Q: Which surface of the target does this binder cover? The target is a ubiquitin Mut7-C domain-containing protein from Thermosediminibacteraceae, possibly a single domain of it.

Target sequence: MTKFIGHGMLEIYSKELHIAGEEKLSNVVRFLNIPENLQEHIVFIKGGKTLNDDDLIKDEDEVHFYIVPFGG

Starting minibinder, 76 residues: QFSPKEFIEEGAESFIEMIKNNGFTKKEAKEMVENKIKIRKNKAKSMKSPKEREEYLEFTKDVDEKVFKKIEEIFQ

The two are predicted to dock like this:
């Protein structure tokens, strides 16, 4: 299972997902049910490094996500 | 949607955890916020209504100033 761990106000969106093989981050994020108005404020981090939409997520990965505060 | 104050306070807790858990510097933290602001400003250029765009940018300016002040406080 891939672990998605939300921090702070995002904790309630934490989820474990099964990923067969490899998937783009952008494809997997859709299953986290994060409100659309929050999505642009989120950064995803794996192994201490920021992930981009095209980065590949594998089963057994641990991905943390946080709010980056900025205007609207 | 959160009020600007709620968003700064609750979002800042998550952001502080990110900085601590991953060892980001003040410079890196500011760059992350600046990159998000840049993306949002580029999106604002595509808004059809000049009034809607102006209101959007004005609202975000106040929040952005408070965010950078909060970053300074975190790293003091």
């Amino acid at each position: 299972m891939t672990k998605f761990i939300g921090h702070g106000m995002l904790e309630i969106y934490s989820k474990e997902l099964h990923i067969a093989g490899e998937e783009k981050l952008s494809n997997v994020v859709r299953f986290l049910n994060i409100p659309e108005n929050l999505q642009e404020h989120i950064v995803f981090i794996k192994g201490g490094k920021t992930l981009n939409d095209d980065d590949l997520i594998k089963d057994e990965d641990e991905v943390h996500f946080y709010i980056v505060p900025f205007g609207g | 949607q959160f009020s600007p104050k709620e968003f700064i306070e609750e979002g800042a807790e998550s952001f502080i955890e990110m900085i601590k858990n991953n060892g980001f510097t003040k410079k890196e933290a500011k760059e992350m916020v600046e990159n998000k602001i840049k993306i949002r400003k580029n999106k604002a250029k595509s808004m059809k209504s000049p009034k809607e765009r102006e209101e959007y940018l004005e609202f975000t300016k106040d929040v952005d100033e408070k965010v950078f002040k909060k970053i300074e406080e975190i790293f003091q």

A: Its three helices cover several strand residues and the target's C-terminal tail. Helix 1 lies against target Ile45, Tyr66 and Ile67, while helices 2 and 3 meet the tail around Pro69, Phe70 and Gly71. Every structure and outcome here is computed, and none comes from an experiment.

Q: With methionine in place of the binder's Lys36, how well does it bind?

A: Probably about as well as before. This helix 2 residue still touches target Val68 and Phe70, but methionine cannot make lysine's hydrogen bonds to the backbone of Glu40 and Ile42. Those bonds appear dispensable. The edit is set aside.

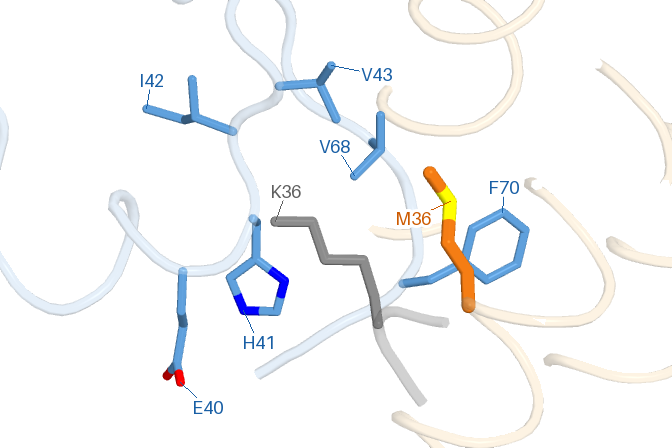
Methionine (orange) in place of Lys36 (gray), with target residues including Glu40, Ile42, Val68 and Phe70 in blue. In every panel, a dashed line is a polar contact in that particular model; a bond that most other predictions lack is treated as absent in the text.

Q: Does glutamate in place of Ser14 make a tighter or looser binder?

A: Neither, by prediction, so serine stays. From helix 1, it hydrogen-bonds to the backbone of target His7 and Ile67. The longer glutamate gives up both bonds and rests against Gly8, at no apparent net cost.

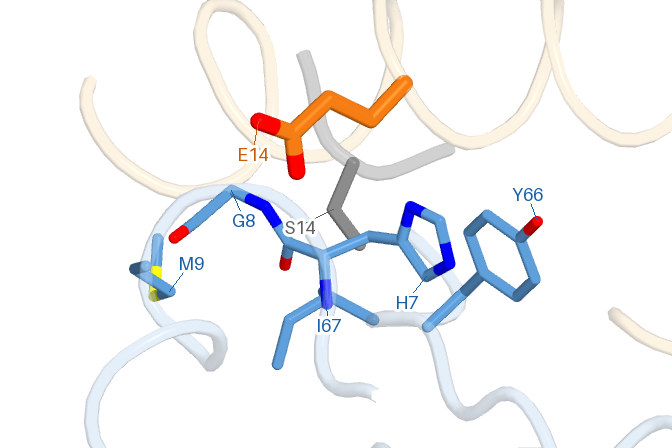
Glutamate in place of Ser14, with target His7, Gly8 and Ile67.

Q: Is leucine in place of Phe7 expected to enhance or reduce affinity?

A: It is expected to do neither. This helix 1 position keeps target His41 and Ile67 and trades Pro69 for Leu38, suggesting that a nonpolar side chain can serve without a ring. Phenylalanine remains.

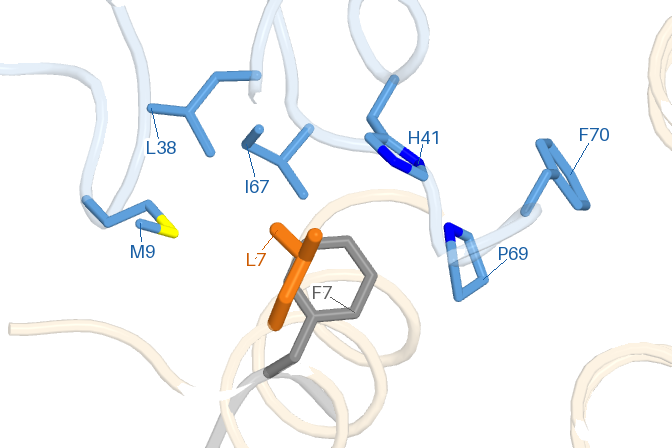
Leucine in place of Phe7, with target Leu38, His41, Ile67 and Pro69.

Q: What is the expected outcome of histidine in place of Asn22?

A: Likely comparable to the starting design, which stands. Both residues touch target Ile45 from helix 1. Histidine also reaches His64 and hydrogen-bonds to Tyr66, but two bonds to target His7 disappear elsewhere, perhaps cancelling the gain.

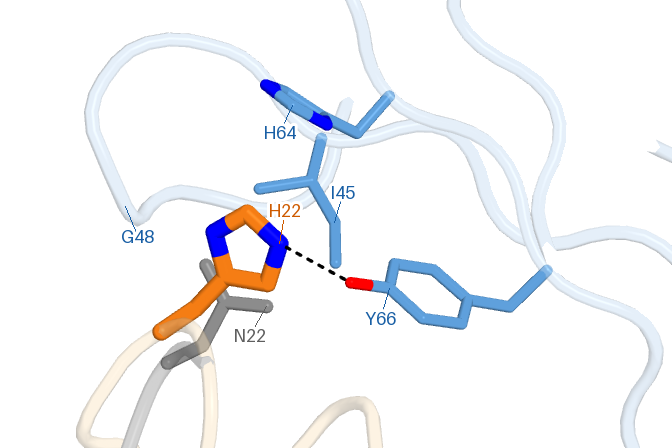
Histidine in place of Asn22, with target Ile45, His64 and Tyr66.

Q: Does leucine in place of Ala12 improve binding, or is it a liability?

A: It is predicted to improve binding and is carried forward. Alanine makes no consistent contact from helix 1, whereas leucine reaches target Pro69, plausibly covering its nonpolar ring. Helix 2 also picks up contacts with target Gly72.

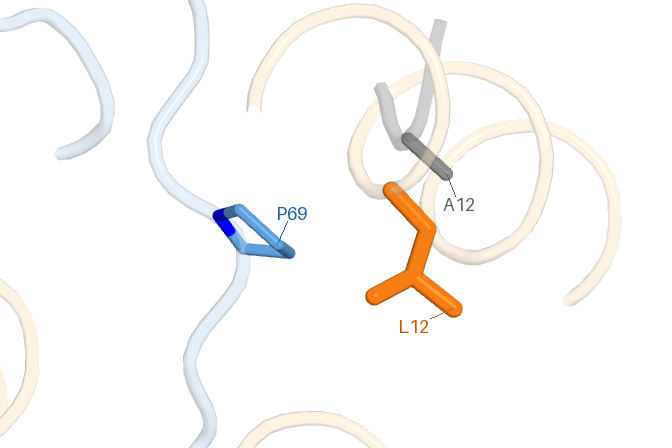
Leucine in place of Ala12, with target Pro69.

Q: Does binding get better or worse with isoleucine in place of the binder's Val67?

A: Most likely neither, compared with the Leu12 design, so it is not kept. The larger side chain on helix 3 retains target Pro69 and adds Phe70, but that extra nonpolar contact brings no evident benefit.

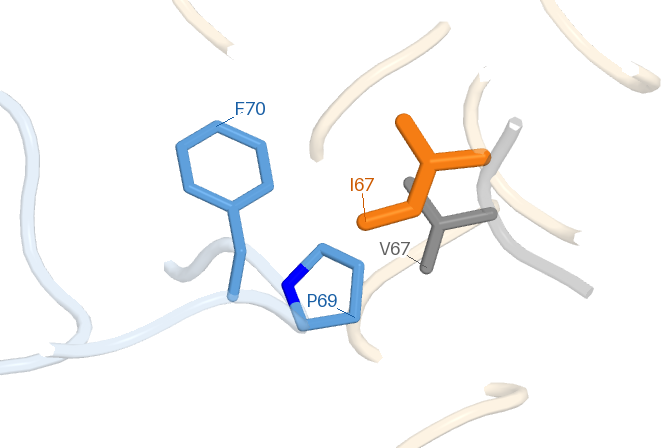
Isoleucine in place of binder Val67, with target Pro69 and Phe70.

Q: How well does the design bind with tyrosine in place of Val63?

A: Probably less well, so valine stays. In the best design so far, this helix 3 valine lies against target Phe70. Tyrosine meets Pro69 instead, and binder Phe15 and Lys36 lose target Val68. The bulky ring may disturb how the tail sits.

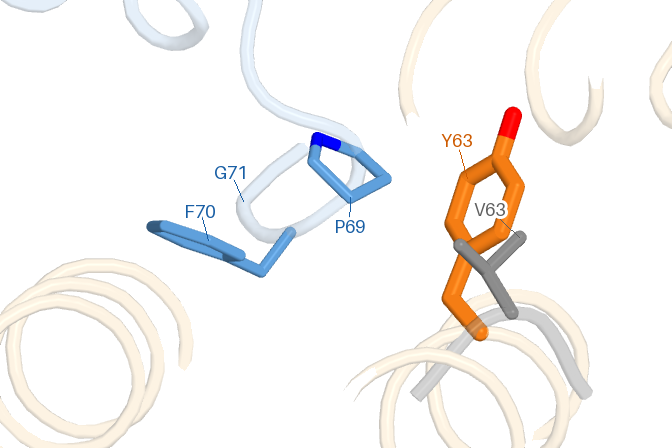
Tyrosine in place of Val63, with target Pro69, Phe70 and Gly71.

Q: Is the binder tighter or looser with valine in place of Lys36?

A: Neither; modelled affinity roughly matches the best design so far, and the edit is dropped. Valine keeps target Phe70, swaps Val68 for Gly71 and, like methionine, sheds lysine's backbone hydrogen bonds without an obvious penalty.

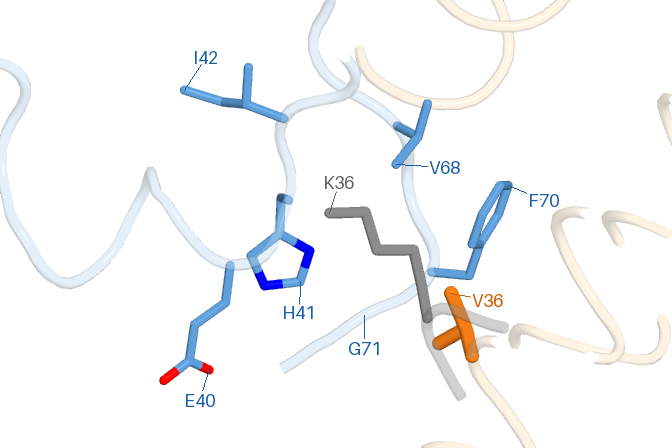
Valine in place of Lys36, with target Glu40, Val68, Phe70 and Gly71.

Q: Should glycine in place of Ser14 raise or lower affinity?

A: It is expected to lower it, so serine remains. Glycine loses the hydrogen bond to target Ile67 and only grazes Tyr66, from which binder Glu17 and Asn21 also disengage. Glutamate loses the Ile67 bond harmlessly, so the cause may be the loss around Tyr66 or glycine's tendency to destabilize helices.

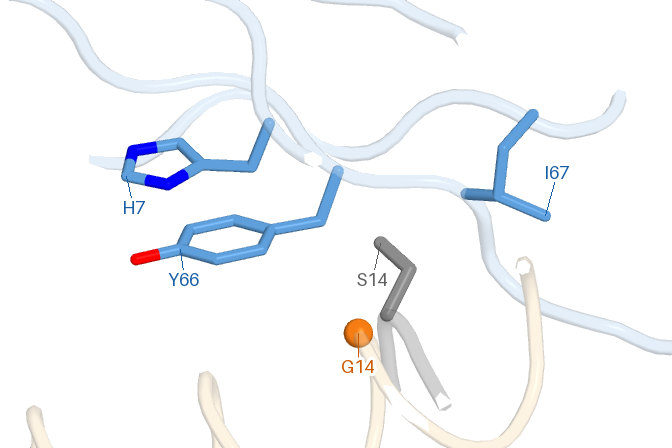
Glycine in place of Ser14, with target His7, Tyr66 and Ile67.

Q: What is the forecast for threonine in place of the binder's Val67?

A: Binding is likely improved, and the edit joins Leu12. Threonine, shaped like valine but bearing a hydroxyl, contacts target Phe70 rather than Pro69. Binder Phe15 makes the same switch. Yet isoleucine brings similar changes without benefit, so the contacts do not fully explain the gain.

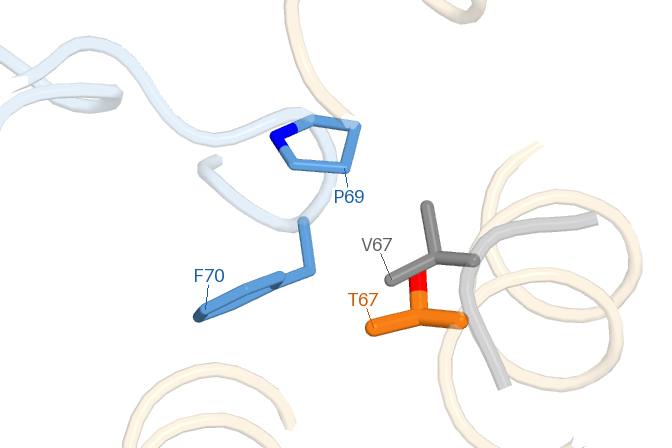
Threonine in place of binder Val67, with target Pro69 and Phe70.

Q: How does binding fare with leucine in place of Met18?

A: Probably much as before, and methionine is retained. From helix 1, it spans a hydrophobic patch of target Val43, Ile45, Tyr66 and Val68. The shorter leucine covers all but Val68, which seems sufficient.

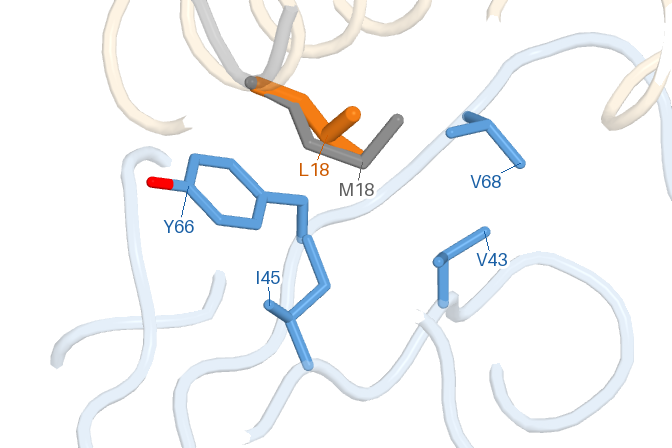
Leucine in place of Met18, with target Val43, Ile45, Tyr66 and Val68.

Q: Does tryptophan in place of Ser14 tighten or loosen binding?

A: It loosens predicted binding and is discarded. Serine's bond and packing with target Ile67 give way to contacts with His7 and Gly8. The binder shifts, its Phe15 losing target Phe70 and its Met18 losing Val43 and Val68. The large, rigid ring probably cannot fit the previous arrangement.

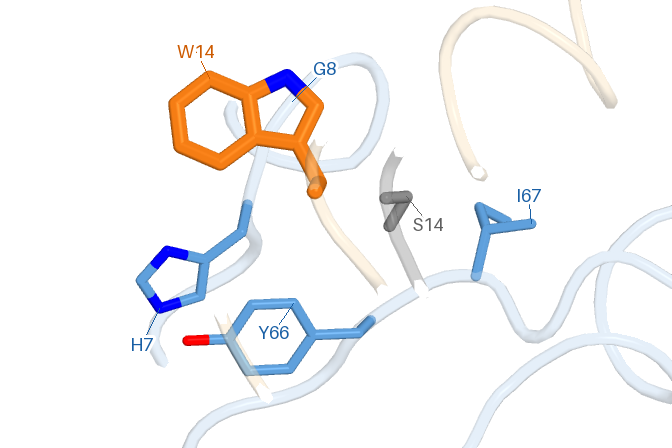
Tryptophan in place of Ser14, with target His7, Gly8 and Ile67.

Q: Would serine in place of Lys36 enhance or reduce affinity?

A: It is expected to enhance it, and is kept alongside Leu12 and Thr67. Serine still touches target Phe70, but hydrogen-bonds to the backbone of Gly71 instead of Glu40. Methionine and valine offer no such bond and are neutral in earlier designs, so a short polar side chain may suit the tail's exposed backbone.

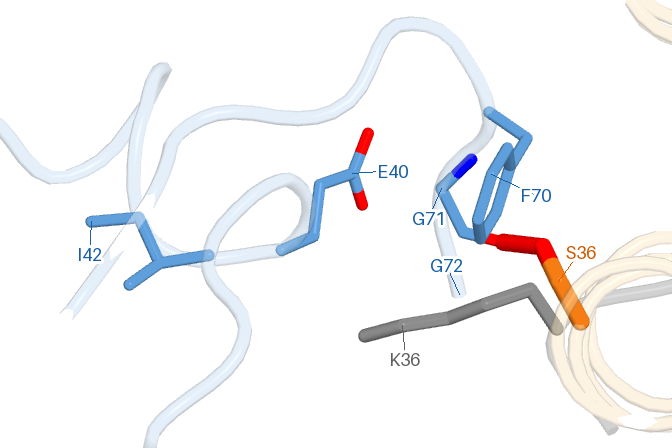
Serine in place of Lys36, with target Glu40, Phe70 and Gly71.

Q: What outcome is expected from lysine in place of Glu54?

A: Likely similar binding to the best design so far, so glutamate stays. Neither residue makes lasting target contact from this spot on helix 3, which may be why reversing the charge matters little.

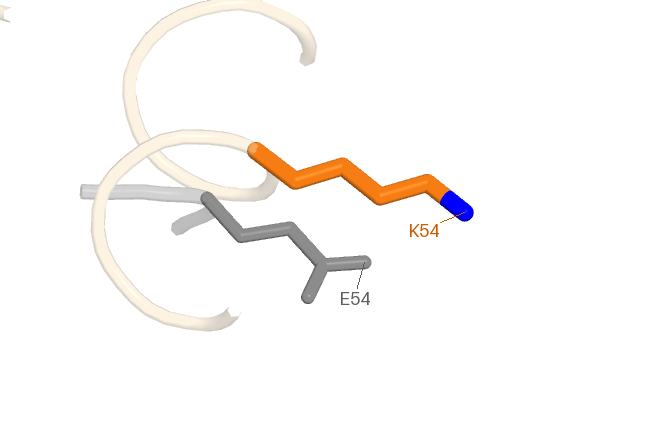
Lysine in place of Glu54, with no target residue near enough to draw.

Q: Is lysine in place of Pro4 a help or a liability?

A: It is predicted to be neutral and is not adopted. This helix 1 position has no steady hold on the target with either the rigid proline or the flexible, charged lysine.

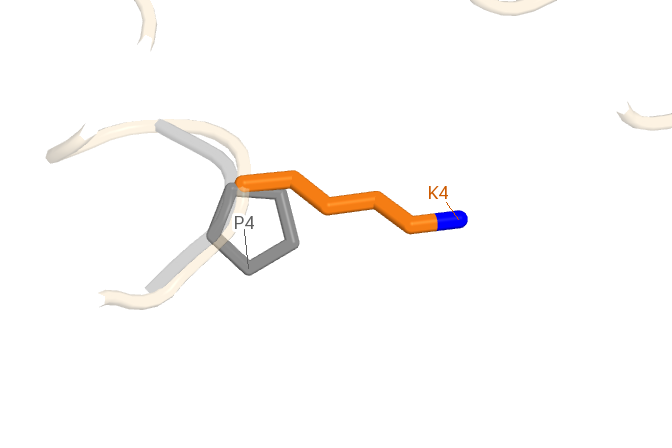
Lysine in place of Pro4, with no target residue close enough to show.

Q: Now that the binder has Ser36, is binding better or worse with leucine in place of Met18?

A: Most likely neither, so methionine stays again. Leucine keeps target Val43 and Tyr66 but loses Ile45 as well as Val68. Binder Met32 moves from target Phe70 to Val43, possibly compensating.

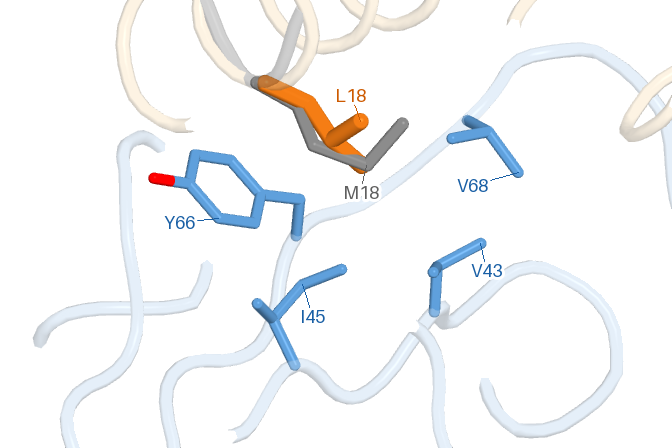
Leucine in place of Met18, beside target Val43, Ile45, Tyr66 and Val68.

Q: How well does it bind with phenylalanine in place of Met32?

A: Probably less well, and the edit is left out. This helix 2 position keeps target Thr50 and Phe70 and adds Val43, while binder Met18 loses target Val68. The stiff ring may crowd its neighbors, though the contacts alone do not settle this.

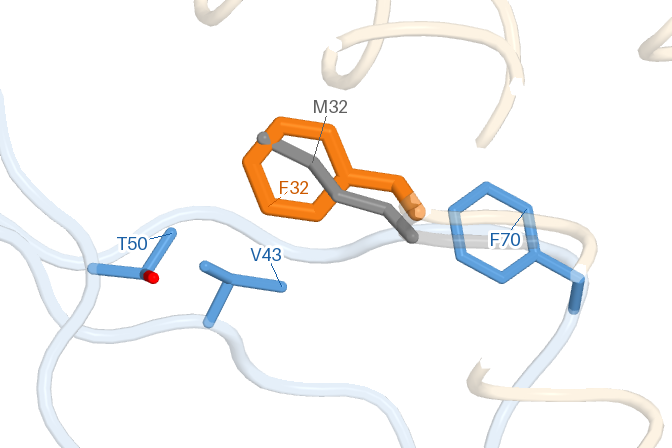
Phenylalanine in place of Met32, with target Val43, Thr50 and Phe70.

Q: Which design comes out best overall?

A: The one with leucine in place of Ala12, serine in place of Lys36 and threonine in place of Val67. It is predicted to bind far better than the start, with a confidently modelled interface.

Final sequence: QFSPKEFIEEGLESFIEMIKNNGFTKKEAKEMVENSIKIRKNKAKSMKSPKEREEYLEFTKDVDEKTFKKIEEIFQ

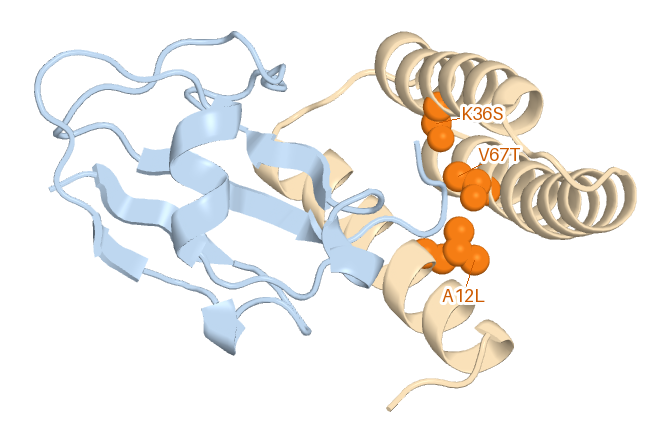
The final complex, with the target pale blue, the binder pale orange and the changed side chains as orange spheres.

Q: What does this target want from a binder?

A: The predictions favor nonpolar cover for its strands and tail. On the strands, binder position 7 meets target Ile67 with phenylalanine or leucine, and position 18 meets Val43 and Tyr66 with methionine or leucine. On the tail, binder Leu12 covers target Pro69, while binder Phe15, Met32, Val33, Val63 and Thr67 surround target Phe70.

They also favor small hydroxyl-bearing side chains: serine at binder positions 14 and 36, bonding to the target backbone, and threonine over valine or isoleucine at 67. They argue against glycine or tryptophan at 14, phenylalanine at 32 and tyrosine at 63, and show nothing gained from lysine at 4 or 54, outside the interface.